# Design review: an antibody Fv against a bacterial DUF6894 protein

The target was a bacterial DUF6894 domain-containing protein, possibly a single domain of it: MPRFFFHIRDGATLIEDPDGSELPDLAAAREEAAQGARFLLAEKLKAGEVLDGQRFEITSAEGVVLALLLFKDLVKLR

The starting antibody Fv was: VH: EVQLQQSGVELVRAGSSVKMSCKASGYTYTGLYTNWVKQRPGQGLEWIGYNSPKTGKTTYNEKFKGKTTLTVDKSSNTAYMQLRSLTSEDSAVYFCARRELDPDKQLEEYWGQGTTLTVSS VL: DIQMTQIPSSLSASLGDRVSISCRASQDVEYLLNWYQQKPDGTIKLLIYFADLLQSGVPSRFSGSGSGTDYSLTISNLEQEDIATYFCQQLHGTPWTFGGGTKLEIK

In silico complex, binder last:
């Protein structure tokens, strides 16, 4: 199974996922990132923090960013 | 600061091959991959492919499969592109662009100055 | 292949102006879009990566925006050194195609 890295970009800062996760495909990686982002958004909401500004960079072993997931895009207000 | 130095101007005959280089020097981070880009005179940019020294993976634009071979020499920090069976359509400026990731920073991308290739009949 | 359409193909503006360049993709590129500057001497550099992230060393008068299929590069307070051709590139799917370019002139 391919390995995907779930780096978090927060403004200019990159928080690296040093180990990554083996998942069957990019669709599985997108779903895992969405669940992680929802968890982190819930914590930020509880803390009264701004929900904008973070994104996952779902990255291959080569360092190619295969997908971006903006945390705010998961928030449904209507 | 990272600098990418590309090999000099190439004047070659149709039907032959050429191998051009892209050497990284100065302070560098962990290299991710090197892109190659073609620009014909007065025209836009065309992506050729990339090569990852980290994994050895090469991905080509299908248009350039069979025409190009991308390689990397990690010990000299040099990427190479070979073009074969040259025609006048291959006359262009060829750029390399190296992508790097610094653990503390954003992604960094550096471009070489370009290699001008002229193919004569 | 994902086609990238840049508008306008050329642009003339005055020093101090604010200009915007549009880039439209033939399909959703999901923020995987870069902007490049090519100076008249042929040198190229990255300005904006992943739609709106400013590359290190690039002046803050450059900004990127957009989502889905529609993206823009905005240059505020134009300076003489901004005379260049500007290109977008999508990185959503190989081949990583470029837009046709926008040539910016200062009158």
């Amino acid at each position: 199974m391919p390995r995907f890295f779930f780096h978090i970009r927060d403004g200019a800062t990159l928080i690296e996922d040093p180990d990554g996760s083996e998942l069957p495909d990019l669709a599985a990686a997108r779903e895992e990132a969405a669940q992680g982002a929802r968890f982190l958004l819930a914590e930020k909401l509880k803390a009264g923090e701004v929900l904008d500004g973070q994104r996952f960079e779902i990255t291959s072993a080569e360092g190619v960013v295969l997908a971006l997931l903006l945390f705010k895009d998961l928030v449904k207000l209507r | 600061e990272v600098q990418l130095q590309q090999s000099g101007v190439e004047l070659v005959r149709a039907g032959s091959s050429v191998k051009m280089s892209c050497k990284a020097s100065g302070y560098t981070y962990t290299g991710l991959y090197t892109n190659w880009v073609k620009q014909r005179p007065g025209q836009g940019l065309e992506w050729i492919g990339y090569n990852s020294p980290k994994t050895g993976k090469t991905t080509y634009n299908e248009k350039f499969k069979g025409k190009t071979t991308l390689t990397v020499d990690k010990s000299s920090n040099t990427a190479y592109m070979q073009l074969r069976s040259l025609t006048s359509e291959d006359s262009a400026v060829y750029f390399c662009a190296r992508r790097e990731l610094d653990p503390d920073k954003q992604l960094e991308e550096y471009w070489g100055q370009g290699t001008t290739l002229t193919v004569s009949s | 292949d994902i086609q990238m359409t840049q508008i306008p193909s050329s642009l003339s503006a005055s020093l101090g102006d604010r200009v915007s360049i549009s880039c439209r993709a033939s399909q959703d590129v999901e923020y995987l879009l870069n902007w490049y500057q090519q100076k008249p001497d042929g040198t190229i550099k990255l300005l904006i990566y992943f739609a709106d992230l400013l590359q290190s060393g690039v002046p803050s008068r450059f900004s990127g925006s957009g989502s889905g299929t529609d993206y823009s590069l905005t240059i505020s307070n134009l300076e003489q050194e901004d005379i260049a051709t500007y290109f977008c590139q999508q990185l959503h799917g190989t081949p990583w195609t470029f837009g046709g370019g926008t040539k910016l002139e200062i009158k």

## The site

The site combined nonpolar target residues (Leu14, Val64, Val65, Leu68 and Leu70) with charged ones, including Arg9, Arg55, Glu62 and Asp73. The heavy chain covered the target loop from Ala61 to Val64 and reached Ala12 and Leu14 with CDR-H3. The light chain lay against the target strands carrying Arg9, Arg55 and Leu68, extending to the helical residues Arg30 and Asp73.

Binder residues are marked heavy or light, and numbering is sequential along each chain. All structures and changes in binding were computational predictions, with nothing measured experimentally. Each variant was built on the best design so far, called the template, and compared with it.

## Light CDR-L1 and CDR-L2 along the target strands

Phenylalanine in place of light Tyr31 was expected to hurt binding severely. The tyrosine had rested against target Leu70 and hydrogen-bonded to Asp73. Phenylalanine kept the ring without the hydroxyl, and the variant could not be placed reliably on the target. This suggested that the hydrogen bond was an important anchor.

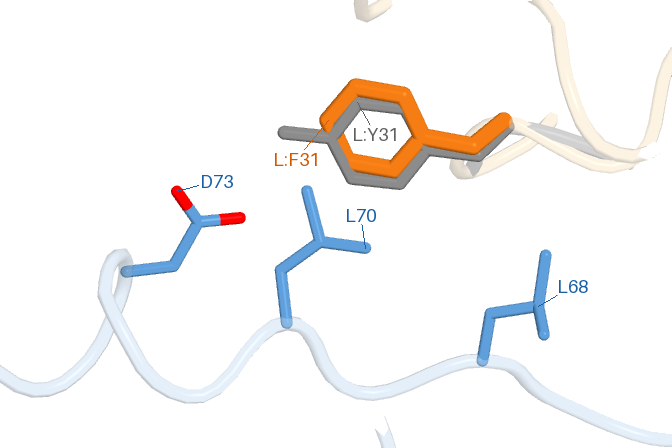
Phenylalanine (orange) in place of light Tyr31 (gray), overlaid on the template's pose, with target Leu68, Leu70 and Asp73 in blue. Here and below, any dashes link polar atoms that lie close in one sampled model; the description keeps to bonds found in a majority of the models.

A variant with lysine in place of heavy Pro103, proline in place of light Tyr31 and glycine in place of light Leu32 was expected to be a far weaker binder. Heavy Pro103 had only grazed target Leu14 and Glu16, while the light pair had engaged target Val65, Leu68, Leu70 and Asp73. No dependable binding geometry emerged. Stripping side-chain contacts from CDR-L1 and altering its backbone flexibility were plausible causes, but the three effects could not be separated.

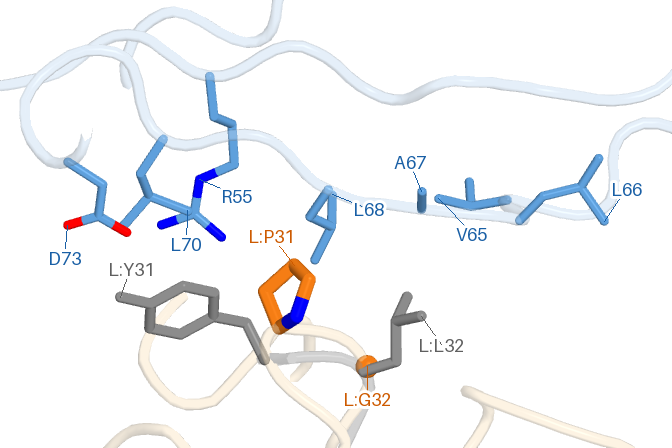
Proline in place of light Tyr31 and glycine in place of light Leu32, overlaid on the template's pose near target Val65, Leu68, Leu70 and Asp73.

With glycine in place of light Asp52, the Fv was expected to be a weaker binder. The aspartate had formed a salt bridge with target Arg55, whereas glycine found no lasting partner. The Fv also moved: heavy Tyr33 and Tyr50 left target Val64, and heavy Tyr33 met target Ala61 and Glu62. In this template, the salt bridge may have helped hold the whole Fv in register.

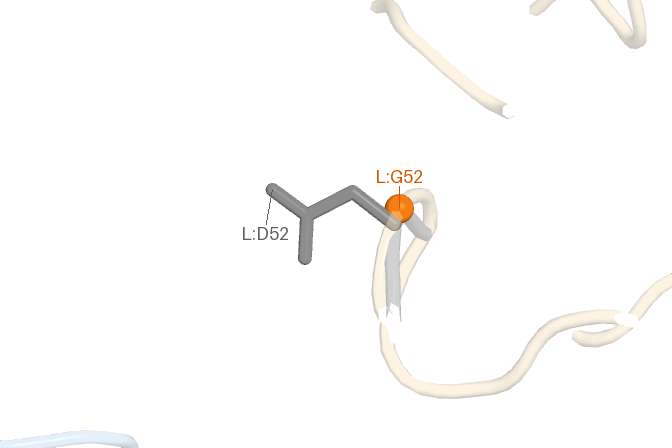
Glycine in place of light Asp52, with the template overlaid on the new pose.

Valine in place of light Leu32 was expected to make little difference, and it was not kept. Leucine had lain against target Val65 and Leu68, and the shorter valine met Leu66 as the Fv repositioned. Heavy Tyr33 and Tyr50 traded target Val64 for Glu62, with heavy Tyr50 gaining a hydrogen bond. The new contacts may have roughly balanced the lost ones.

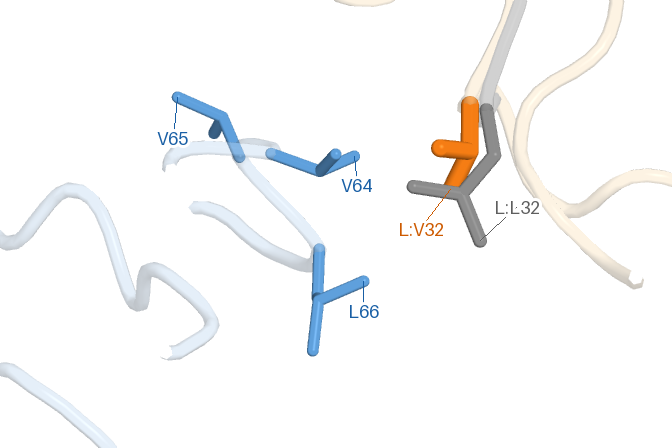
Valine in place of light Leu32 near target Val64, Val65 and Leu66, with the template overlaid on the new pose.

## The heavy chain at target Val64 and Arg9

Arginine in place of heavy Tyr33 was expected to hurt greatly. The ring had covered target Gly63 and Val64, and with arginine there the prediction did not settle on a reliable complex. A long, charged side chain probably suited this small nonpolar surface poorly, since burying a charge without a partner is costly.

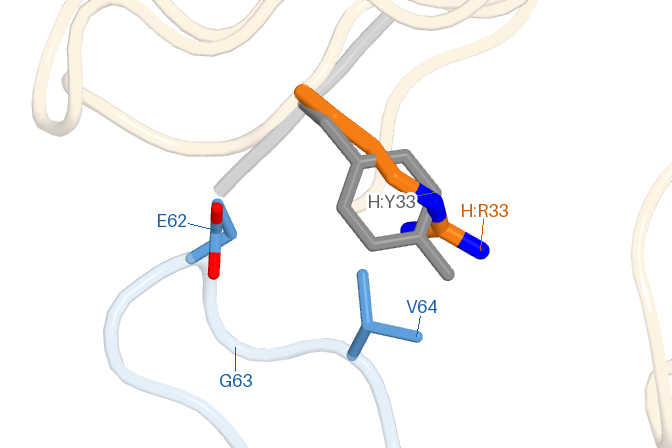
Arginine in place of heavy Tyr33, overlaid on the template's pose beside target Glu62, Gly63 and Val64.

Aspartate in place of heavy Leu107 was expected to help, and this variant became the template. Leucine had made only glancing contact with target Arg9, while aspartate formed a salt bridge with it. The new carboxylate also sat near the negatively charged target Glu57, but the pairing with arginine apparently outweighed that repulsion.

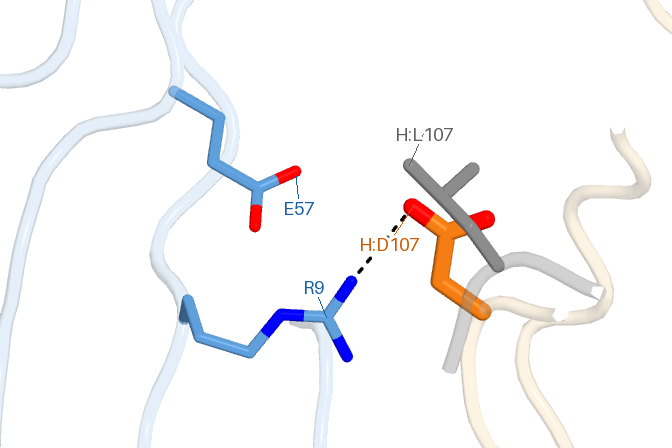
Aspartate in place of heavy Leu107, with target Arg9 and Glu57.

## Around target Asp73, Arg55 and Glu62

Lysine in place of light Tyr31 was expected to give a much weaker binder. The contacts with target Leu70 and Asp73 disappeared, and lysine made no persistent replacement, although it could in principle have paired with the aspartate. The Fv slid, drawing heavy Tyr33 and Tyr50 off target Val64. Together with the phenylalanine result, this suggested that the position needed both a ring and a well-placed hydrogen-bond donor.

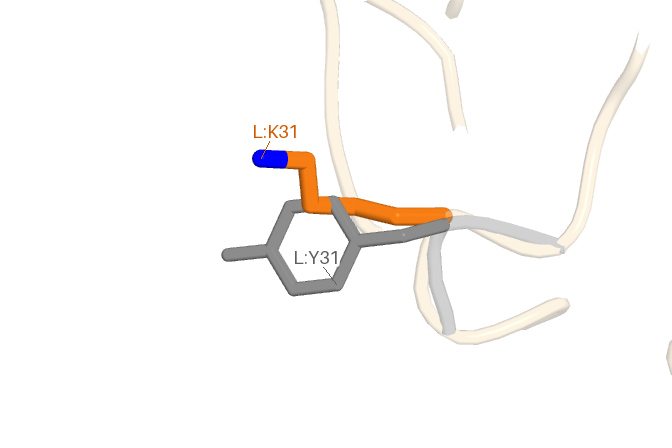
Lysine in place of light Tyr31, with the template overlaid on the new pose.

Tyrosine in place of heavy Leu32, lysine in place of light Tyr49 and aspartate in place of light Leu53 were together expected to leave binding about the same. Heavy position 32 exchanged contact with target Gly63 for a faint touch on Glu62, and light position 49 lost its marginal contact with target Arg9. Light Leu53 had leaned on target Arg9 and Arg55, and its replacement formed a salt bridge with Arg55. However, light Asp52 lost its own bridge to that arginine, so one acid seemed merely to take over from another. Contacts with target Ala12 and Glu57 also lapsed, and the template stayed unchanged.

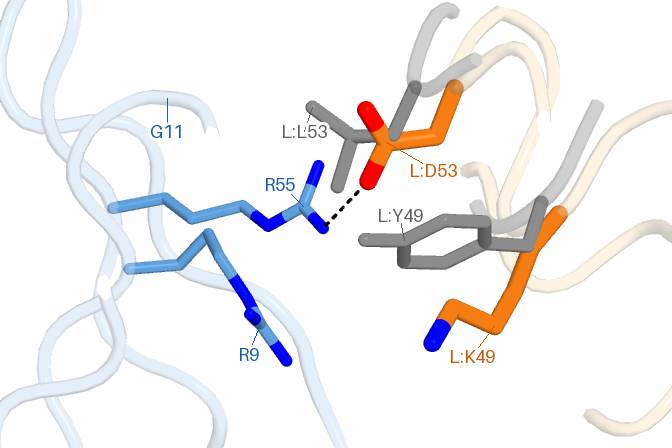
Aspartate in place of light Leu53 and lysine in place of light Tyr49, with target Arg9, Gly11 and Arg55.

Glutamine in place of heavy Thr55 was expected to hurt badly. Threonine had fitted against target Ala61 and Glu62, and glutamine retained only Ala61. Hydrogen bonds appeared from heavy Tyr50 to target Glu62 and from light Tyr49 to target Arg9. A compact residue may have fitted this loop better, but the contacts did not explain so large a decline.

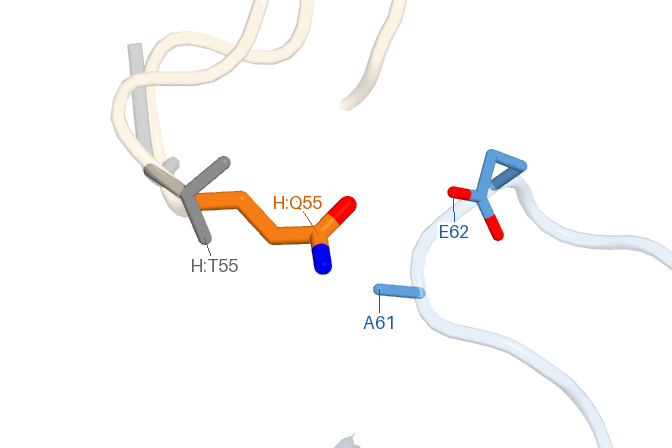
Glutamine in place of heavy Thr55 near target Ala61 and Glu62, with the template overlaid on the new pose.

Combining tyrosine in place of heavy Leu32, glutamine in place of heavy Pro103 and glutamine in place of light Tyr49 was expected to give a stronger binder, and all three entered the template. Heavy position 32 again gave up target Gly63 to brush Glu62, and heavy position 103 lost its contact with target Glu16. At light framework position 49, glutamine skimmed target Arg55 as well as Arg9, while neighbouring light Phe50 gained contact with Arg55. These modest changes offered no clear explanation, and no single substitution could take the credit.

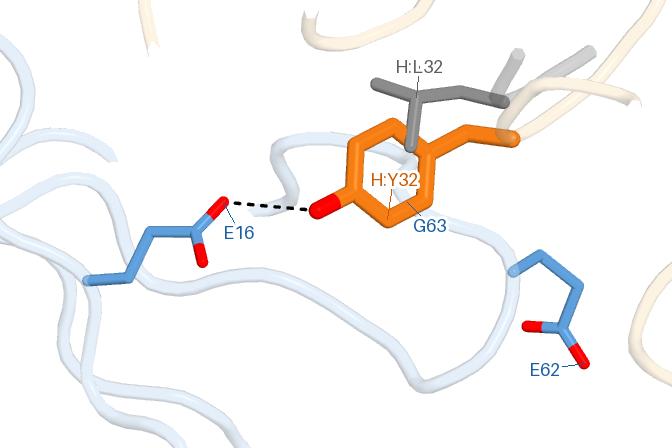
Tyrosine in place of heavy Leu32, with target Glu16, Glu62 and Gly63.

## The CDR3 loops and light CDR-L2

Methionine in place of light Leu91 was expected to neither help nor hurt, so leucine stayed. Both side chains only just reached target Val65. Exchanging similarly sized nonpolar residues at so slight a contact probably changed little.

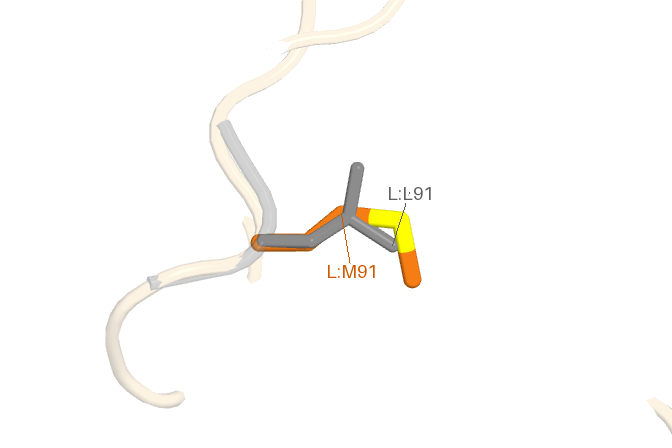
Methionine in place of light Leu91.

With glycine in place of heavy Leu101, expected binding was again essentially unchanged, and the substitution was not adopted. The leucine's contact with target Leu14 vanished, as did that of light Phe50 with target Arg55. Tolerance of losing a whole side chain suggested that this nonpolar contact contributed little overall.

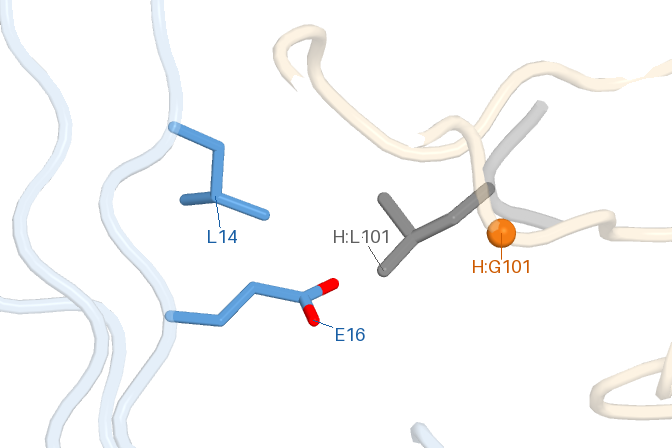
Glycine in place of heavy Leu101, with target Leu14 and Glu16.

Lysine in place of light Leu53 was expected to hurt. Leucine had sat against target Arg9, whereas lysine made only fleeting approaches to Arg9, Gly11, Ala12 and Arg55. Light Asp52 lost its bridge to target Arg55, although heavy Lys105 gained a backbone hydrogen bond to target Arg9 and a salt bridge with Glu16. A positive charge beside two arginines was a likely liability.

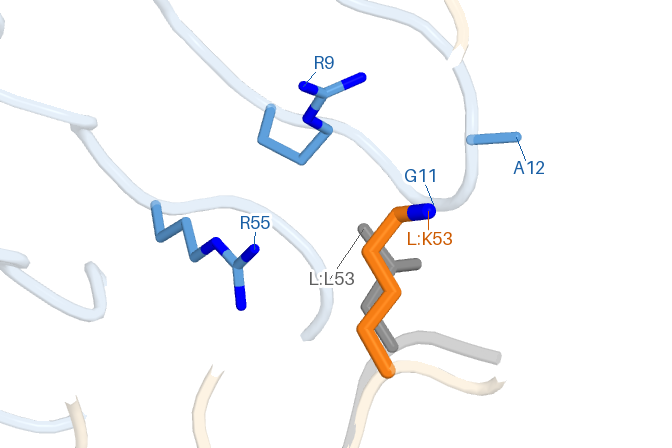
Lysine in place of light Leu53, with target Arg9, Gly11, Ala12 and Arg55.

## The target's Val64 loop, Glu16 and Arg55

Valine in place of heavy Tyr33 was expected to make a stronger binder, and it was carried into the template. Tyrosine had covered target Gly63 and Val64, and valine kept just Val64. Heavy Lys105 gained a salt bridge with target Glu16, and light Phe50 a backbone hydrogen bond to target Arg55. Meanwhile, target Glu62 lost its contact with heavy Tyr50 and its hydrogen bond with heavy Thr55. Unlike arginine, valine preserved a nonpolar contact, and its smaller size may have let the Fv settle better elsewhere.

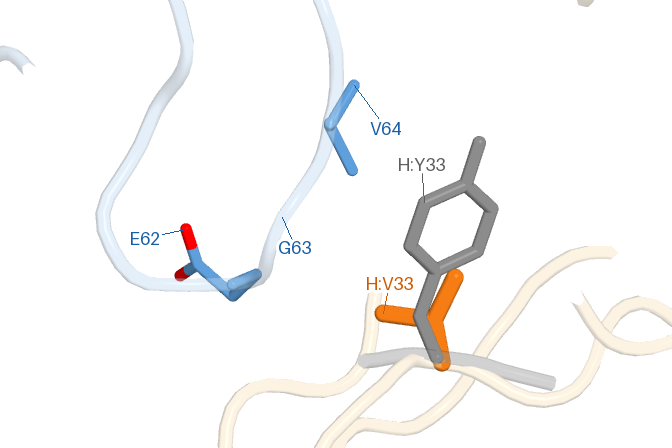
Valine in place of heavy Tyr33, with target Glu62, Gly63 and Val64.

Glutamate in place of heavy Tyr50, arginine in place of heavy Lys105 and glutamine in place of light Leu32 were jointly expected to hurt severely. Heavy Tyr50 and light Leu32 had covered target Val64 and Leu68, respectively. Heavy Lys105 had made a backbone-to-backbone hydrogen bond with target Leu14 and a salt bridge with Glu16. The variant had no trustworthy placement. Setting polar groups against two nonpolar patches was a plausible cause, though no substitution was tested alone.

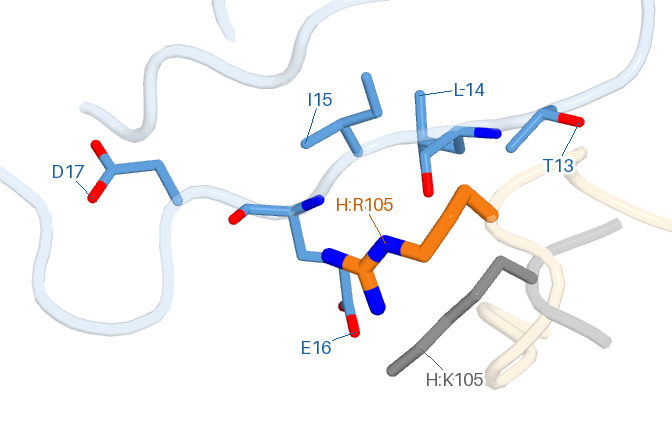
Arginine in place of heavy Lys105, overlaid on the template's pose along target Thr13 to Asp17.

Glycine in place of light Asp52, repeated on the current template, was expected to have little effect and was not retained. The salt bridge with target Arg55 was lost again, but this time light Gln49 gained a hydrogen bond to that arginine. The glutamine, absent when the same substitution was first made, may have compensated.

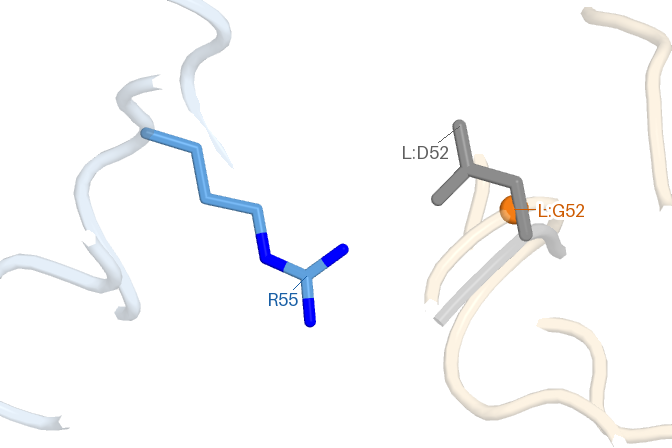
Glycine in place of light Asp52, with target Arg55.

## The whole interface

The best design overall was: VH: EVQLQQSGVELVRAGSSVKMSCKASGYTYTGYVTNWVKQRPGQGLEWIGYNSPKTGKTTYNEKFKGKTTLTVDKSSNTAYMQLRSLTSEDSAVYFCARRELDQDKQDEEYWGQGTTLTVSS VL: DIQMTQIPSSLSASLGDRVSISCRASQDVEYLLNWYQQKPDGTIKLLIQFADLLQSGVPSRFSGSGSGTDYSLTISNLEQEDIATYFCQQLHGTPWTFGGGTKLEIK

Its heavy chain carried tyrosine in place of Leu32, valine in place of Tyr33, glutamine in place of Pro103 and aspartate in place of Leu107. Its light chain carried glutamine in place of Tyr49. It was expected to be a far stronger binder than the starting Fv, and its interface was predicted with confidence.

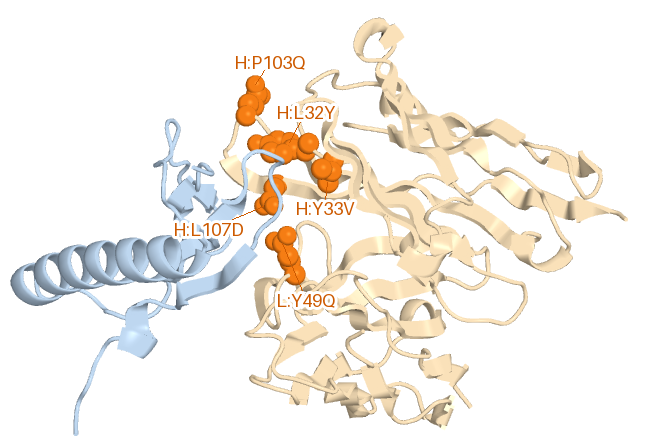
The final complex, with the target in pale blue, the binder in pale orange and the side chains that differ from the start as orange spheres.

The predictions favored tyrosine at light position 31, with its ring on target Leu70 and its hydroxyl toward Asp73. They also favored nonpolar cover for target Val64, Val65 and Leu68, supplied by heavy Val33 and Tyr50 and by light Leu32, Phe50 and Trp96. Compact residues did best at heavy positions 33 and 55, where valine and threonine faced the target's Glu62 to Val64 loop.

Among polar contacts, the predictions favored aspartate at heavy position 107 opposite target Arg9, and an acidic or hydrogen-bonding partner for target Arg55, such as light Asp52. Salt bridges from heavy Lys105 to target Glu16 and from light Glu30 to target Arg30 were present but never tested alone. Light position 91 and heavy position 101 tolerated the substitutions tried. The changes to avoid, on these predictions, were replacing light Tyr31, putting glutamine at heavy position 55, adding positive charge at heavy position 33 or light position 53 and, less certainly, turning polar side chains toward target Val64 and Leu68.